# A nanobody meets an HTH HARE-type domain

The target, an HTH HARE-type domain-containing protein from Pirellulaceae: MKKAIHEIAADILSEHKKPMTADEIYGVIVAGGLYEFKAQNPKNVLRNQLRRHSTNVSGAHQASKAIFMMASNGQFTLA

The starting nanobody (VHH): EVQLVESGGGVVQPGGSLRLSCAASGFTVGLWIMYWYRQAAGIERELIASITETGSINYVDSVKGRFTISRDNSENTMYLQMNSLRAEDTGLYYCAALVVDPRTRRPRLYWGQGTLVTVSS

Backbone model:
Amino acid sequence: MKKAIHEIAADILSEHKKPMTADEIYGVIVAGGLYEFKAQNPKNVLRNQLRRHSTNVSGAHQASKAIFMMASNGQFTLA
Amino acid sequence: EVQLVESGGGVVQPGGSLRLSCAASGFTVGLWIMYWYRQAAGIERELIASITETGSINYVDSVKGRFTISRDNSENTMYLQMNSLRAEDTGLYYCAALVVDPRTRRPRLYWGQGTLVTVSS
């Protein structure tokens, strides 16, 4: 069963145990071949999914299972 | 097989310097996030420095300005230059790497055995 990109990001943050930027998370995903991006701007795909699953980012489209927190400097941690 | 081997630890007086090395095998140093941790006796391991695959570097406040993380991809080795050492820097220093296990496709944190740094007068 394939993992969603936000679940892959959560695995990475769980092992890293410190805040990470979307670019840092993206680098691990690409180096490990963990996700097949099909969009022209795959970093934006990841960034959007991280924001959508963050507890401190409000919006009507916020995912029902928020698993991240986003700091003001753009770094992410697990909630 | 991923392996990390630290070296360069020793006994030094306060104000002194040491350079730690972390020789890696089974992965390419420049492709993964790598870390230095330290552990004083009776305390949990503390992350002190990291360097990402994109070259971003982070330090905890207690070592900023005194410690410098670097890597040499041609030698497949990461370094920690430690200057202005203090007694509270005494501990076992570990390198670690966040590498995706090719069998399970999951990120895993791999550890070295540690190298002892003692700062005493």

The target site combines helical residues (D11, I12, E15, D23, E24, G27, V28, A31, G32) with loop residues (K3, H16, K17, K18, M20, G33, L34), mixing charged groups with hydrophobic surface. Numbering is sequential along each chain, not by an antibody scheme.

All structures and binding effects here are computed, not measured. Each trial mutates the incumbent, the best design so far.

## CDR3 position 107

Trial 1 makes P107K in the nanobody's CDR3. Modeling suggests that it loosens binding relative to the starting design. Lysine replaces a rigid ring with a flexible, charged chain, but neither design has a reliable placement on the target, so contacts cannot explain the loss.

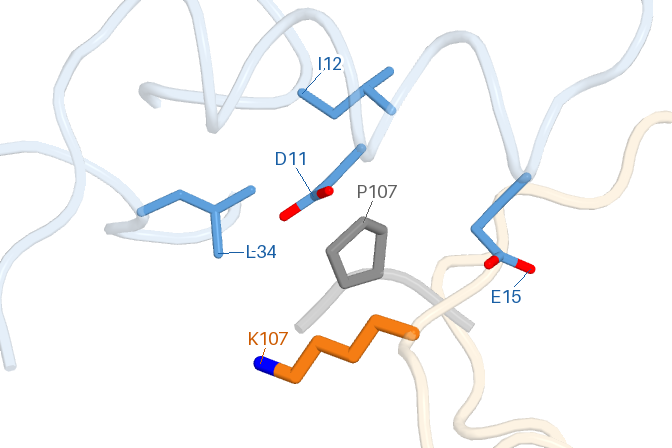
P107K near target D11, I12, E15 and L34, with the old side chain gray, the new one orange and target residues blue. Here and below, any dashes link polar atoms that lie close in one sampled model; the text goes by what most predictions agree on, which may be fewer bonds.

Trial 2 makes P107L. Put simply, the binder is predicted to stick less tightly, and the starting design stays. Placement is again uncertain. Since both a charged and a hydrophobic replacement lose, proline's restraint on the backbone may be what matters.

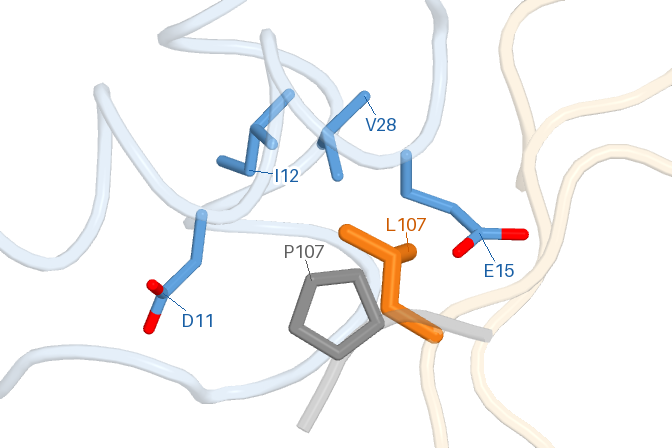
P107L with target D11, I12, E15 and V28.

## Across the three CDRs

Trial 3 pairs V29I in CDR1 with T52S in CDR2; relative to the incumbent, predicted binding improves. Both are carried forward. One side chain gains a carbon and the other loses one, but neither new residue touches the target consistently. Contacts leave the gain unexplained, and neither mutation can take sole credit.

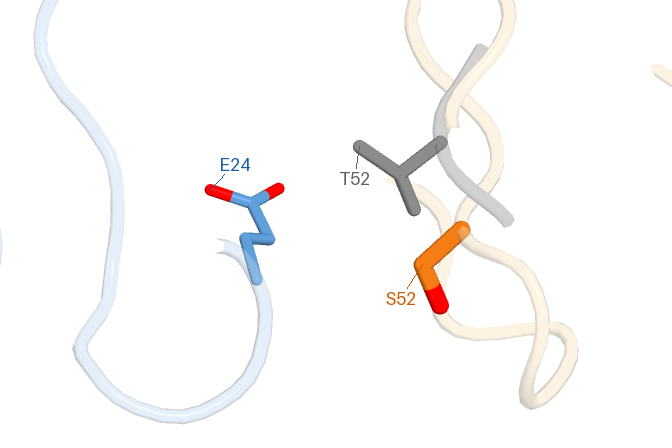
T52S with target E24.

Trial 4 combines Y35L in CDR1 with R106Q in CDR3. Modeling suggests looser binding, and both are dropped. Y35 hydrogen-bonds to and rests against target H16, while R106 lies near the similarly charged target K3. The variant cannot be placed reliably. Losing tyrosine's hydroxyl and ring may outweigh any relief of repulsion, though the two effects are not separated.

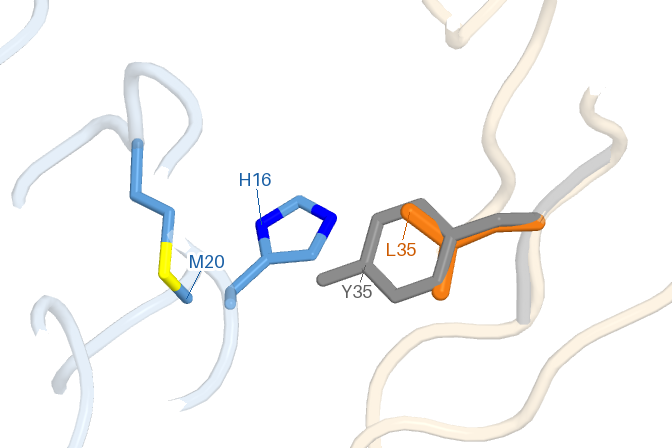
Y35L laid onto the earlier design's pose, with target H16 and M20.

Trial 5 makes L98V in CDR3. The binder is predicted to stick far less tightly, so the incumbent stands. L98 lies against target E15, M20 and V28, whereas the variant has no dependable binding geometry. In this incumbent, the shorter valine may fail to reach the hydrophobic M20 and V28.

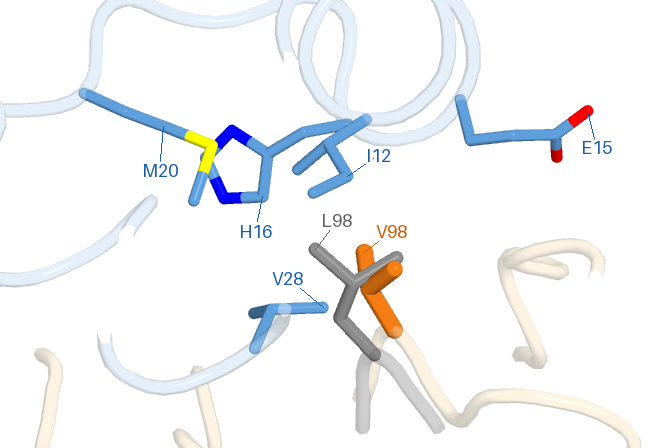
L98V with target I12, E15, H16, M20 and V28.

Trial 6 is R108N in CDR3; computed binding deteriorates, and arginine stays. R108 only grazes target E15, and the variant's placement is unresolved. Opposite charges attract without close packing, so neutral asparagine may give up a useful pull toward that glutamate.

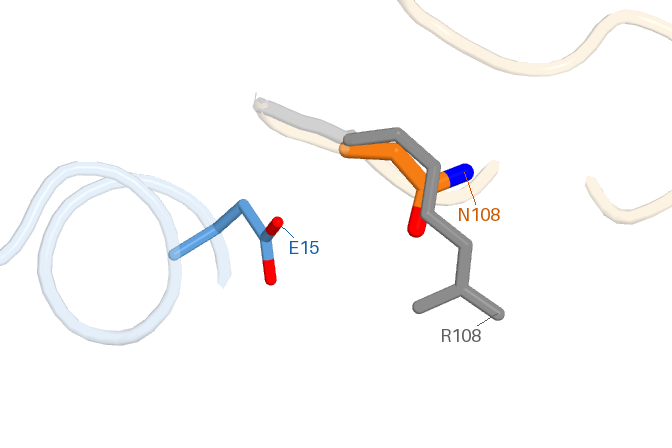
R108N with target E15.

## CDR2 and CDR3

Trial 7 makes N58Y in CDR2. Modeling suggests that it loosens binding, so it is discarded. N58 just brushes target E24, and the tyrosine variant settles into no clear position. A bulky ring may fit poorly here, but so faint a contact explains little.

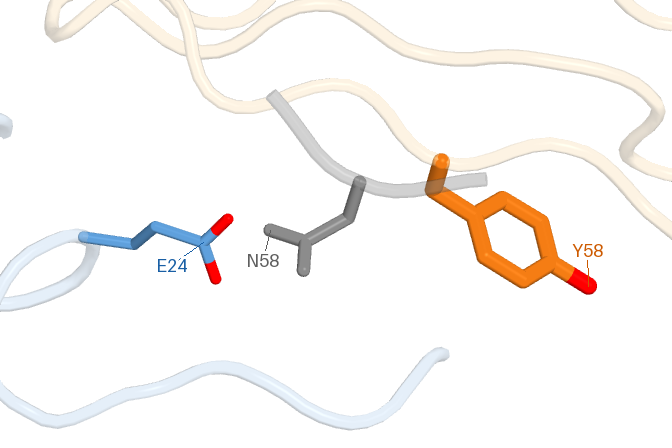
N58Y with target E24.

Trial 8 makes E53N in CDR2. Put simply, the binder is predicted to stick far more tightly, and this becomes the incumbent. E53 rests against target G27, whereas N53 hydrogen-bonds to the backbone of target E24. Asparagine supplies a donor that glutamate lacks and removes negative charge near target D23 and E24; both plausibly help.

Other contacts shift too. Binder S52 gains a hydrogen bond to E24, W32 moves from target G32 to V28, and I33 moves from target E24 to H16. Binder Y37 loses its hydrogen bond to H16.

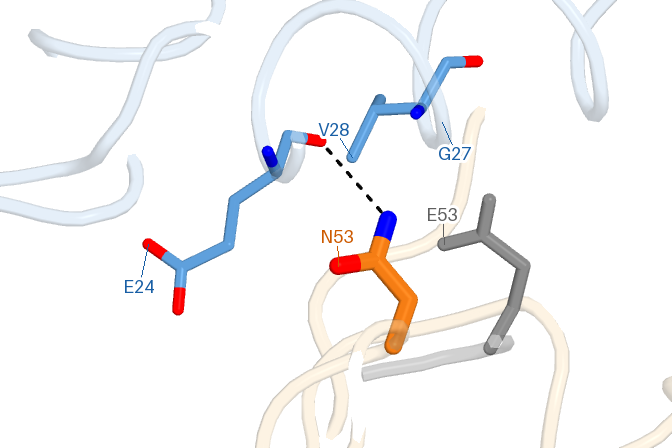
E53N with target E24, G27 and V28.

Trial 9 is P102H in CDR3; relative to the incumbent, predicted binding improves, and histidine is kept. Neither residue makes lasting contact with the target, so any explanation, such as altered loop shape, is conjecture.

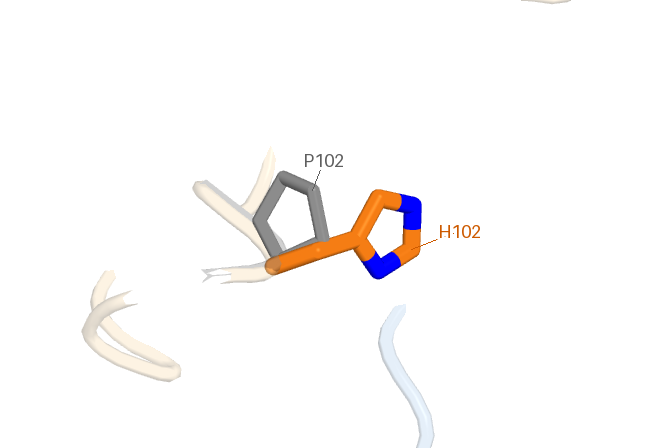
P102H, with no target residue close enough to be drawn.

Trial 10 combines T54V in CDR2 with V100Y in CDR3. The modeled complex suggests much looser binding, and neither is kept. Position 54 still lies against target D23 and E24, and position 100 against target G32 and L34. Binder W32 gains contact with G32, while R105 loses its hydrogen bond to the target G33 backbone. Removing a hydroxyl beside two acids could be costly, as could a large ring displacing CDR3.

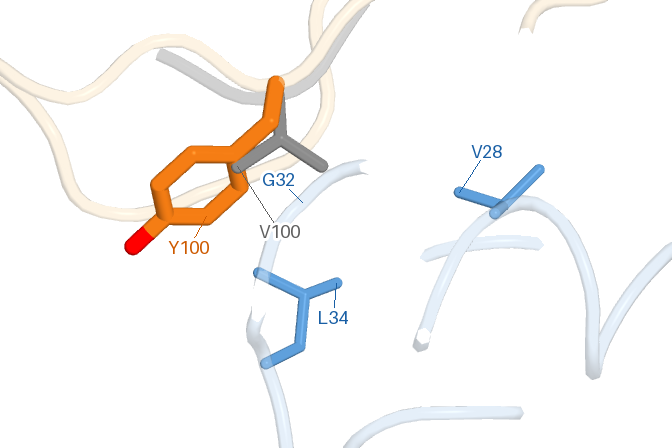
V100Y with target V28, G32 and L34.

Trial 11 pairs N53D in CDR2 with R105G in CDR3. The binder is expected to stick far less tightly, so both are dropped. D53 loses the hydrogen bond to the target E24 backbone and merely skims G27. G105 loses the bond to the target G33 backbone and scarcely reaches L34.

Binder S52 also lets go of E24, I33 returns from target H16 to E24, Y37 regains its bond to H16, and L98 meets target M20. This partly reverses trial 8, suggesting that negative charge at 53 is unwelcome, although R105G may share the blame.

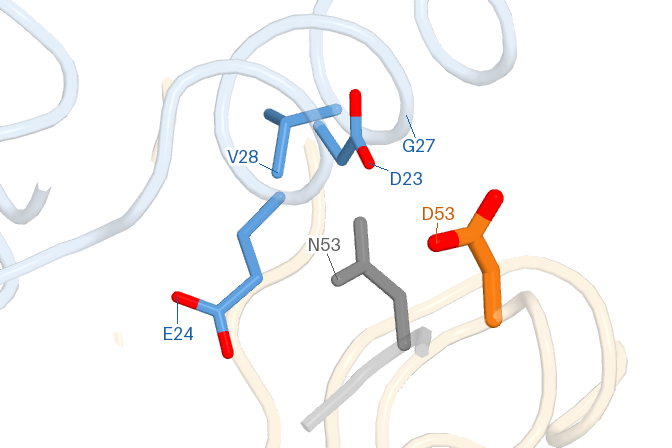
N53D with target D23, E24, G27 and V28.

## CDR1 and its neighboring loops

Trial 12 is I33T in CDR1; predicted binding deteriorates sharply, and isoleucine stays. I33 sits against target H16, while the variant lacks a trustworthy placement. Smaller, more polar threonine probably covers the histidine less well.

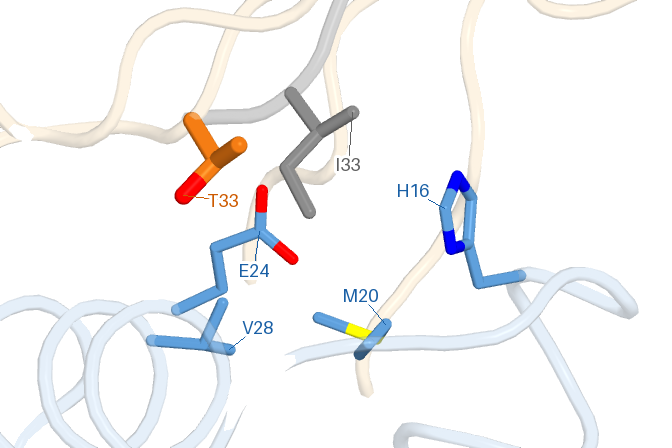
I33T with target H16, M20, E24 and V28.

Trial 13 makes L98V in CDR3 again. The modeled complex suggests that it tightens binding, and it joins the incumbent. L98 here contacts only target E15, whereas V98 meets both E15 and H16. Binder Y35 trades its hydrogen bond and packing with H16 for a backbone hydrogen bond and packing with target K17. Binder L31 gains target A31, and framework L47 leaves target K18.

The same mutation loses heavily in trial 5, before E53N and P102H. With leucine no longer lying against M20 and V28, its extra length may have become dispensable. A mutation's value depends on the sequence around it.

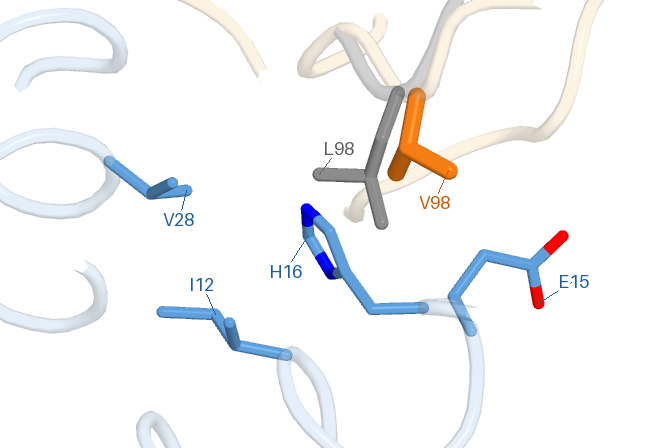
L98V with target I12, E15, H16 and V28.

Trial 14 combines L31D in CDR1 with P107N in CDR3. Put simply, the binder is predicted to stick far less tightly, and both are rejected. L31 covers target A31, and P107 nestles against target D11, I12 and E15; the variant cannot be positioned with confidence. Both mutations make a nonpolar contact residue polar, and either could be responsible.

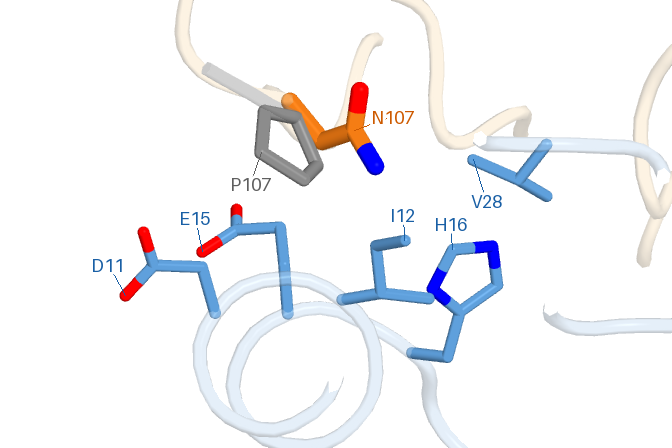
P107N laid onto the earlier design's pose, with target D11, I12, E15, H16 and V28.

Trial 15 is N53D alone, in CDR2; computed binding deteriorates greatly, so asparagine stays. N53 touches target E24 and hydrogen-bonds to its backbone, while the variant has no well-defined placement. Aspartate is nearly the same size, which points to the added charge or missing donor as the likely cause.

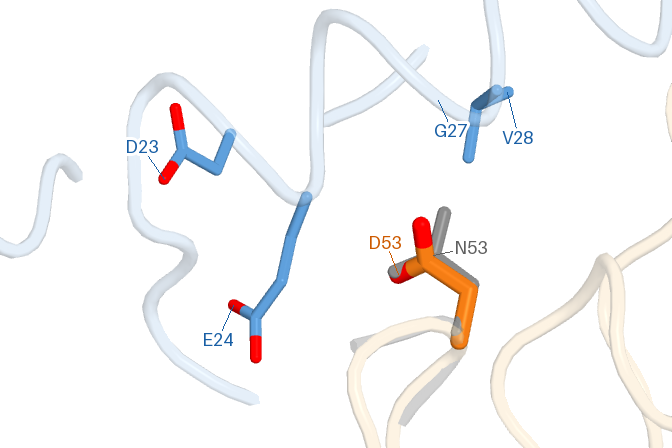
N53D laid onto the earlier design's pose, with target D23, E24, G27 and V28.

Trial 16 pairs W32Y in CDR1 with V98L in CDR3. The modeled complex suggests far looser binding, and the incumbent stands. W32 spans target V28 and A31; Y32 keeps A31 and hydrogen-bonds to its backbone, but loses V28. L98 keeps target E15 but loses H16. Binder Y35 switches back from target K17 to H16, and L47 regains target K18. The new hydrogen bond apparently cannot offset the lost packing, though the cost cannot be divided between the mutations.

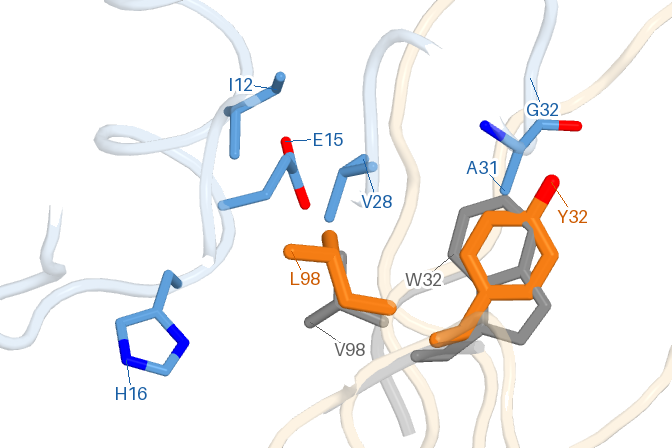
W32Y and V98L with target I12, E15, H16, V28, A31 and G32.

## The whole interface

The best design comes from trial 13 and carries V29I, T52S, E53N, L98V and P102H. It is predicted to bind far better than the start, with a confidently modeled interface.

Its sequence: EVQLVESGGGVVQPGGSLRLSCAASGFTIGLWIMYWYRQAAGIERELIASISNTGSINYVDSVKGRFTISRDNSENTMYLQMNSLRAEDTGLYYCAAVVVDHRTRRPRLYWGQGTLVTVSS

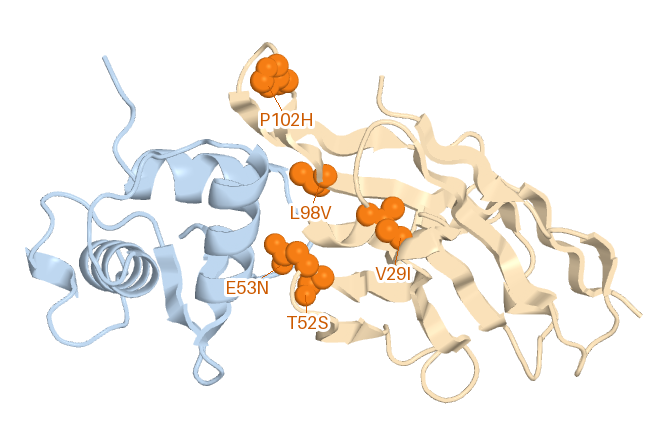
The final complex, with the target pale blue, the binder pale orange and side chains that differ from the start as orange spheres.

Against target D23 and E24, the predictions favor small, neutral, polar side chains in CDR2. S52 and N53 hydrogen-bond to E24, and T54 lies against both acids. Asparagine at 53 has the clearest support.

In CDR1 they favor hydrophobic and aromatic residues: L31 on target A31, W32 across target V28 and A31, and I33 on target H16. Y35 lies along target K17 and K18 and hydrogen-bonds to the K17 backbone.

In CDR3 they favor compact nonpolar residues: V100 on target G32 and L34, P107 on target D11, I12 and E15, and, once N53 and H102 are present, V98 on target E15 and H16. Around these, R105 hydrogen-bonds to the target G33 backbone, R106 forms a salt bridge with target D11 despite nearby K3, and the L109 backbone hydrogen-bonds to target E15.

The predictions disfavor an acid at binder position 53, threonine at 33, tyrosine at 58, asparagine at 108 and the tested replacements of P107. On the weaker evidence of paired mutations, they also caution against charge at 31, bulk at 100, and giving up W32, Y35, T54, R105 or R106.